# Side-chain substitutions in a minibinder against CopC

The target was the copper resistance protein CopC from a Betaproteobacteria bacterium.

Target sequence: MQVAAIALTPGIARAHAIVVAAQPAMNSTVLPGELEIRLDFNSRIDQKRSRLSLQRPDGGEVAVALAPGGASGVLAGRAQVAGEGRWKLRWQILSLDGHITRGEVSFSVSDGARAR

Starting binder sequence: GIEDYAFPGRVSVFLVDEDEPDEDLYEEVARLEGFADTEAEAREVVREIRAVFRPAVASGKYEARERVIRL

All structures and binding effects described here were computed, and none was measured.

Variant 1. Changing the binder's phenylalanine 35 to valine and tyrosine 62 to serine was predicted to impair binding greatly. On the second strand, Val35 kept the backbone hydrogen bonds to target His16 and Ile100 but lost the ring's packing against Ile100 and Arg102. On the third strand, Ser62 lost both packing against target Met26 and a hydrogen bond to Asn27. The binder shifted, and its Arg31 lost a salt bridge to target Glu104. Either smaller side chain could have been responsible.

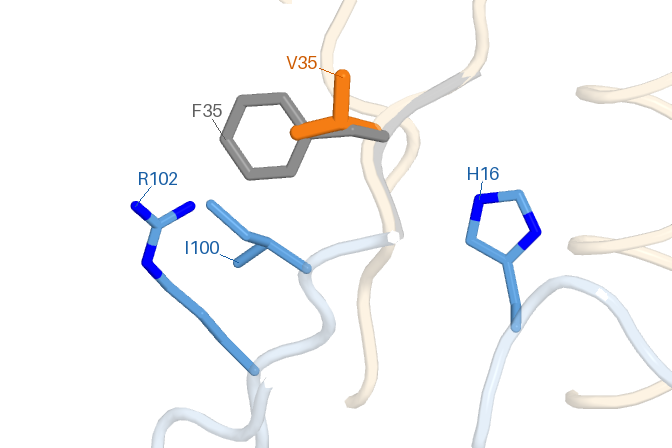
Phenylalanine 35 to valine near target His16, Ile100 and Arg102, with the old side chain gray, the new one orange and target residues blue. These views use one predicted model apiece and draw its polar contacts as dashes; the description keeps to bonds found in a majority of the models.

Variant 2. With alanine 30 changed to serine and tyrosine 62 to phenylalanine, the design came out far behind in the prediction. Ser30, on the second strand, still touched target Met26 and added Val105 and a hydrogen bond to the Glu104 backbone. Phe62 also kept Met26, but lacked the hydroxyl for bonding to Asn27. Both setbacks so far had removed that bond, suggesting that it mattered, although neither isolated it.

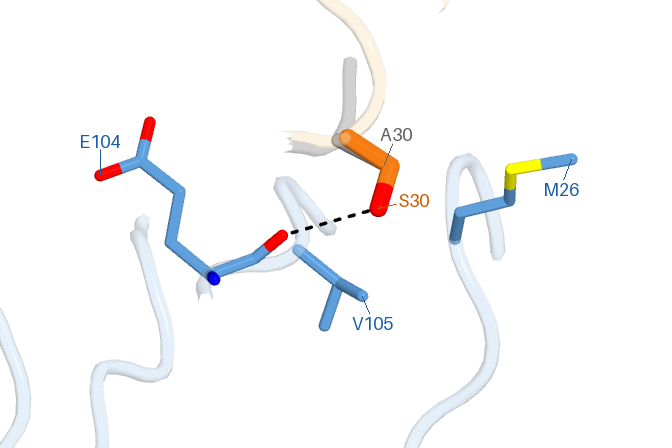
Alanine 30 to serine near target Met26, Glu104 and Val105.

Variant 3. Substituting alanine 30 to phenylalanine and glutamate 44 to alanine was expected to enhance affinity. Where alanine had touched only target Met26, the ring also reached the hydrophobic Val19, Trp91 and Val105. Position 44, in the helix, made no lasting contact in either form. Neither substitution could be credited alone, and both were carried forward.

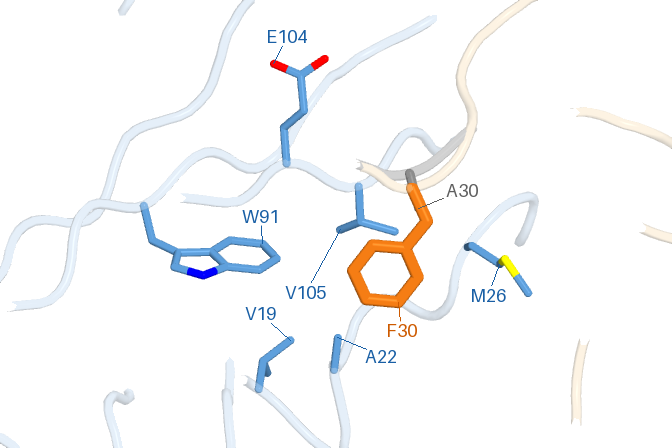
Alanine 30 to phenylalanine near target Val19, Ala22, Met26, Trp91, Glu104 and Val105.

Variant 4. Changing arginine 31 to threonine and glutamate 48 to arginine was predicted to impair binding severely. Arg31, on the second strand, had formed a salt bridge and a backbone hydrogen bond with target Glu104, while Glu48, in the helix, had rested against Ile18. The variant could not be placed reliably on the target, so the cause remained uncertain.

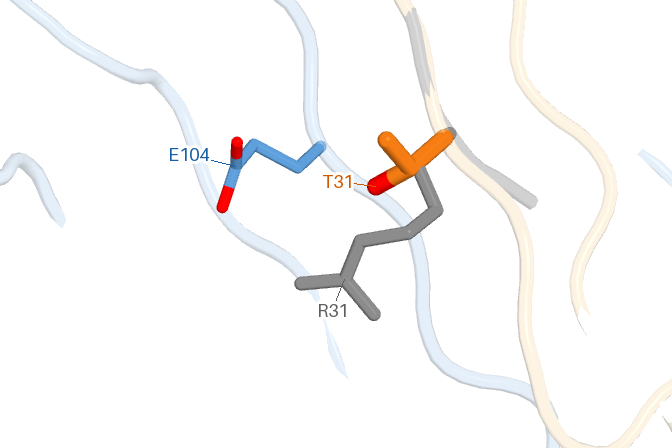
Arginine 31 to threonine near target Glu104.

Variant 5. Two helix substitutions, glutamate 41 to leucine and glutamate 48 to glutamine, were expected to reduce affinity sharply. Again no dependable binding arrangement emerged. Glu41 had packed against target His16 and hydrogen-bonded to His99. Leucine's side chain cannot make such a bond, which offered a possible explanation, though the effect of Gln48 was not separated.

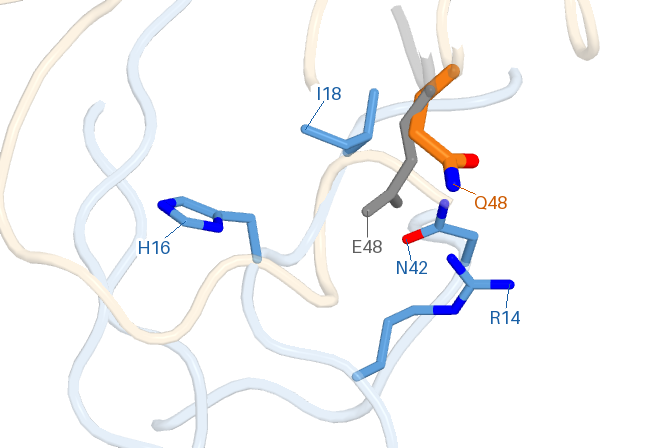
Glutamate 48 to glutamine near target Arg14, His16, Ile18 and Asn42, with the variant laid onto the earlier design's pose.

Variant 6. Glutamate 28 to alanine, together with phenylalanine 35 to tyrosine, came out far behind in the prediction. Ala28 removed a loop charge near the similarly charged target Glu104. However, the binder docked differently, and Tyr35 lay against target Val3, without the former bonds to His16 and Ile100. The contacts did not reveal what caused the move.

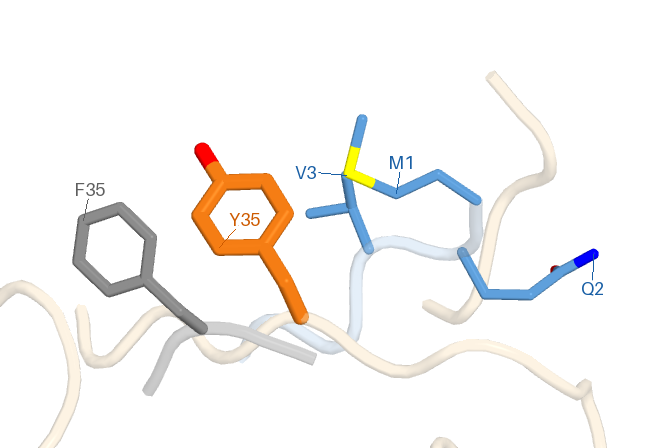
Phenylalanine 35 to tyrosine near target Met1, Gln2 and Val3, with the old binder laid onto the new pose.

Variant 7. Glutamate 48 to alanine, made alone, left predicted binding about the same and was not kept. Packing against target Ile18 dwindled to glancing contact with Ile12 and Ile18. The acid therefore seemed dispensable, which pointed to the partner substitutions, or the particular replacements at 48, in variants 4 and 5.

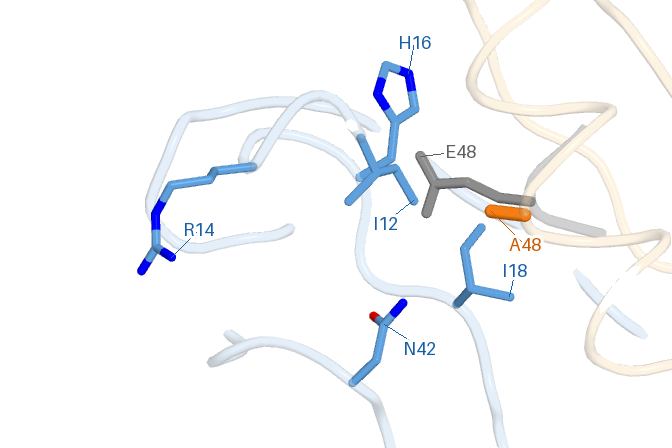
Glutamate 48 to alanine near target Ile12, Arg14, His16, Ile18 and Asn42.

Variant 8. Valine 29 to alanine came out level in the prediction and was set aside. This second-strand residue lost contact with target Asn27 but kept Met26 and its backbone hydrogen bond to Ser106. Binder Glu28 gained a backbone bond to target Arg86. The main chain probably mattered more than the side chain at 29.

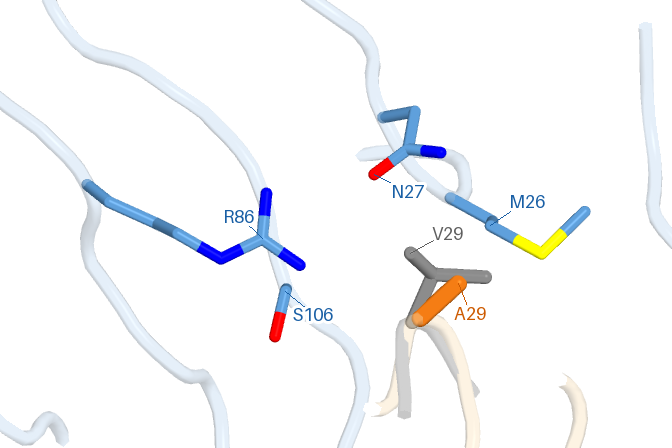
Valine 29 to alanine near target Met26, Asn27, Arg86 and Ser106.

Variant 9. Changing proline 8 to valine and glutamate 63 to valine was predicted to improve binding. Neither position, on the first and third strands respectively, made steady target contact before or after. Elsewhere, binder Ile2 and Tyr5 now packed against target Ile100, Tyr5 bonded to the Gly98 backbone, and binder Arg10 no longer lay near the like charge of target Arg102. Some packing at target Met26 and Asn27 was lost. Valine suits strands, so the benefit may have arisen through the binder's conformation. This variant became the best design so far.

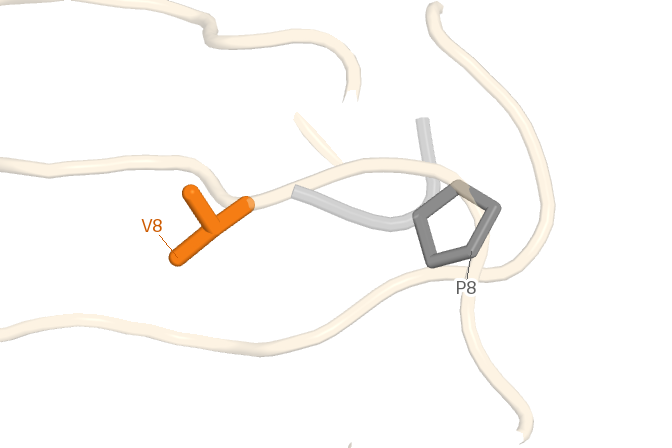
Proline 8 to valine, with the old binder laid onto the new pose and no target residue close enough to draw.

Variant 10. Arginine 31 to tyrosine with phenylalanine 35 to lysine made little difference to expected affinity, and neither was retained. Arg31 had already lost its salt bridge, and Tyr31 kept the backbone bond while packing against target Gly103 and Glu104. Lys35 preserved its backbone bonds and contact with target Ile100, but brought positive charge near Arg102. Gains and losses may have canceled.

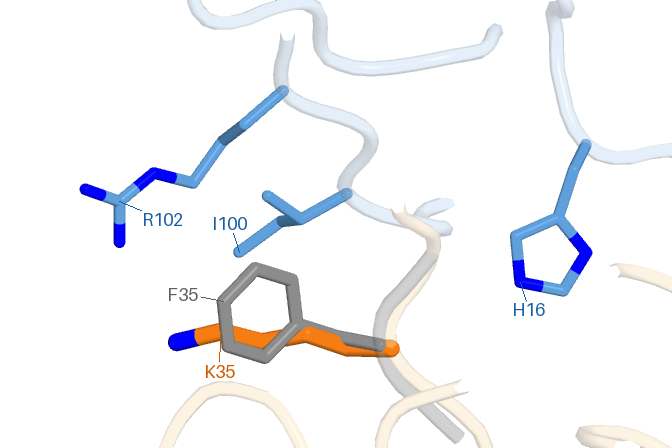
Phenylalanine 35 to lysine near target His16, Ile100 and Arg102.

Variant 11. Predicted binding was essentially unchanged by glycine 1 to histidine and phenylalanine 53 to valine, so both were dropped. The terminal residue only grazed target Ile100 in either form, and helix position 53 had no persistent contact, consistent with peripheral roles.

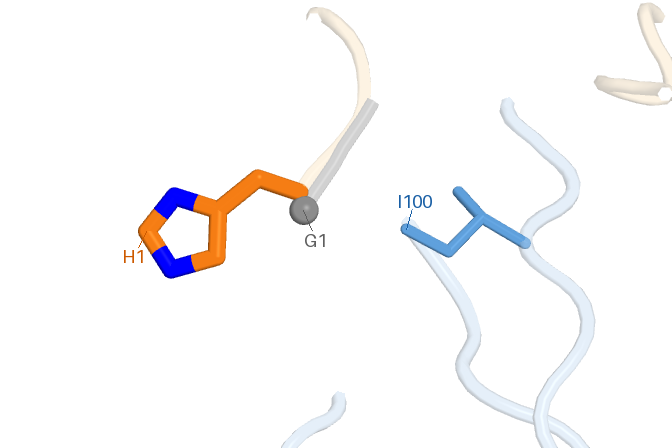
Glycine 1 to histidine near target Ile100.

Variant 12. Valine 29 to tryptophan and phenylalanine 30 to tyrosine came out even with the best design so far in the prediction and were not adopted. Trp29 extended its packing from target Met26 to Asn27, Arg86, Ser106 and Phe107. Tyr30 exchanged target Val19 and Ala22 for Glu104. Covering more surface brought no evident advantage.

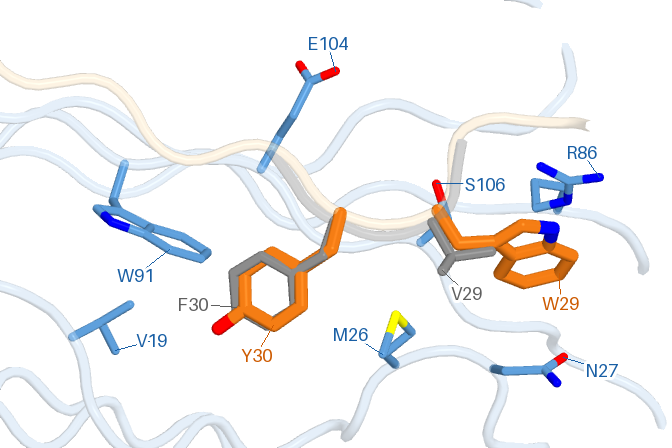
Valine 29 to tryptophan and phenylalanine 30 to tyrosine near target Val19, Met26, Asn27, Arg86, Trp91, Glu104 and Ser106.

Variant 13. Returning phenylalanine 30 to alanine was expected to enhance affinity, and the substitution was kept. Alanine gave up target Val19, Ala22, Trp91 and Val105, retaining only Met26, while binder Tyr62 gained packing against target Asn27. A small side chain may have let neighboring residues settle better. The gain in variant 3 may thus have come from Ala44, or the ring may have helped only in that earlier design.

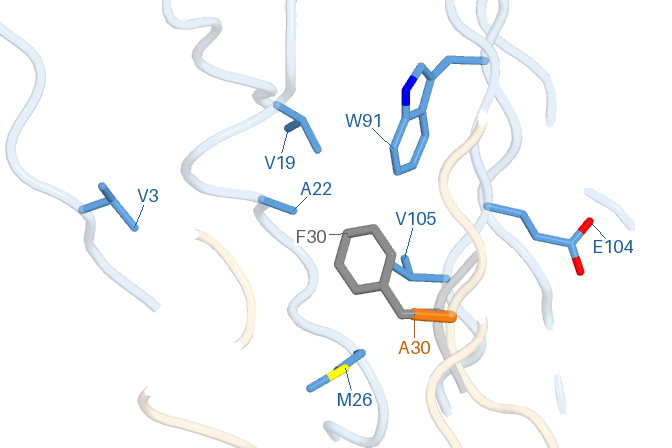
Phenylalanine 30 to alanine near target Val3, Val19, Ala22, Met26, Trp91, Glu104 and Val105.

Variant 14. Changing glutamate 33 to lysine and phenylalanine 35 to histidine was predicted to impair binding. Both second-strand residues kept their backbone bonds, but Lys33 lost the salt bridge to target Arg102. His35 traded packing against Ile100 and Arg102 for a hydrogen bond to Arg102, and binder Ile2 also left target Ile100. Charge reversal, reduced hydrophobic contact or both could explain the result.

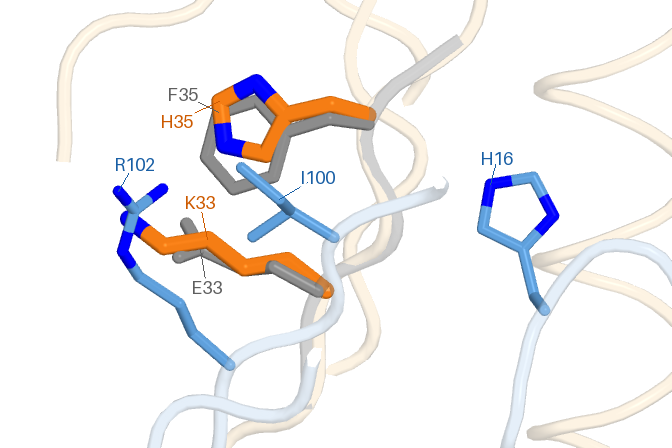
Glutamate 33 to lysine and phenylalanine 35 to histidine near target His16, Ile100 and Arg102.

Variant 15. Glycine 1 to tyrosine with valine 52 to tryptophan came out behind in the prediction. Tyr1 brushed target Arg49 instead of Ile100. In the helix, Trp52 kept target Val20 and added Val19 and a hydrogen bond to the Val20 backbone. These added contacts did not explain the setback.

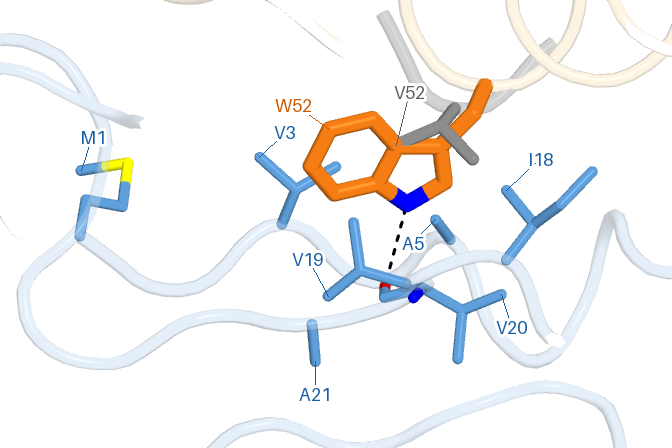
Valine 52 to tryptophan near target Met1, Val3, Ala5 and Ile18 through Ala21.

Variant 16. Isoleucine 2 to valine and glutamate 33 to aspartate left expected affinity about the same and were not carried forward. Val2, in the terminal loop, still packed against target Ile100. The shorter Asp33 kept its backbone bond to target Arg102 but lost the salt bridge, suggesting that the bridge was not essential.

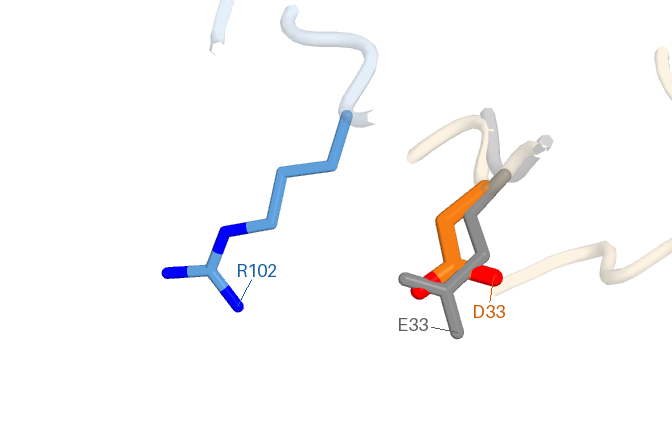
Glutamate 33 to aspartate near target Arg102.

Variant 17. Isoleucine 2 to valine, now with valine 13 to threonine, came out level in the prediction and was not kept. Val2 again held target Ile100. On the first strand, the more polar Thr13 only skimmed target Met26, and binder Phe53 lost contact with it, apparently at little cost.

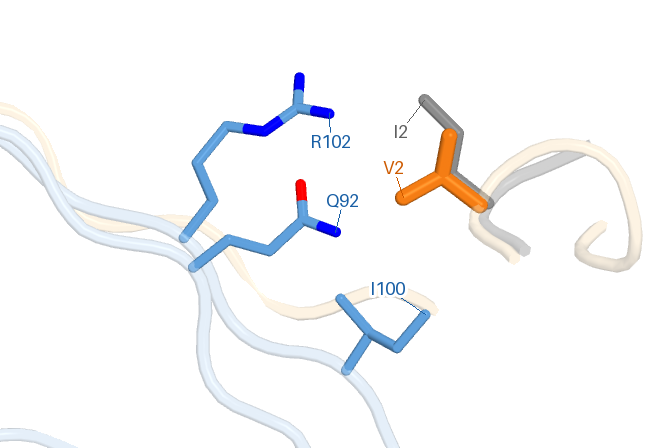
Isoleucine 2 to valine near target Gln92, Ile100 and Arg102.

The best design overall was variant 13, which came out far ahead of the start in the prediction and had a confidently modelled interface. It retained proline 8 to valine, glutamate 44 to alanine and glutamate 63 to valine, none of which directly gripped the target.

Final binder sequence: GIEDYAFVGRVSVFLVDEDEPDEDLYEEVARLEGFADTEAEARAVVREIRAVFRPAVASGKYVARERVIRL

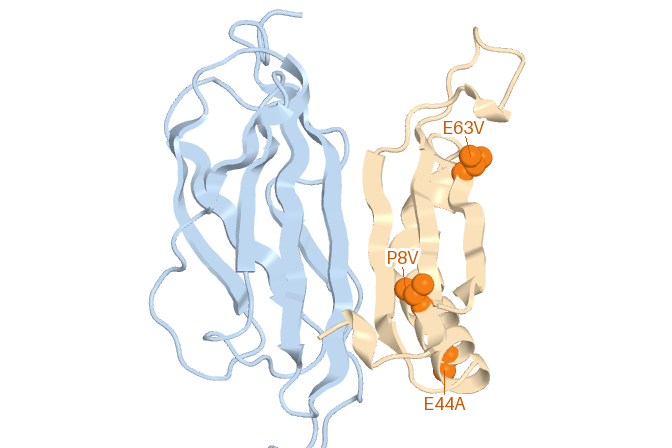
The final complex, with the target pale blue, the binder pale orange and side chains that differ from the start as orange spheres.

Against this target, the predictions favor a binder strand whose positions 29, 31, 33 and 35 pair through the backbone with target Ser106, Glu104, Arg102 and Ile100. Side chains at 29 and 31 can vary. The preferred design has a small alanine at 30 against target Met26, a hydrophobic leucine at 32 against Val19 and Trp91, and an acid at 33 near Arg102. Phenylalanine at 35, aided by Ile2 and Tyr5, covers target Ile100, although lysine was tolerated at 35 alongside Tyr31. On the flanks, the predictions favor keeping hydrogen bonds from Tyr62 to target Asn27 and from Glu41 to His99, with nonpolar helix residues 45, 49 and 52 against His16, Ile18 and Val20. On the evidence of paired substitutions, they discourage removing those two bonds, putting lysine at 33 or enlarging 52. They also give no reason to add bulk at 29 or 30 merely to touch more of the target.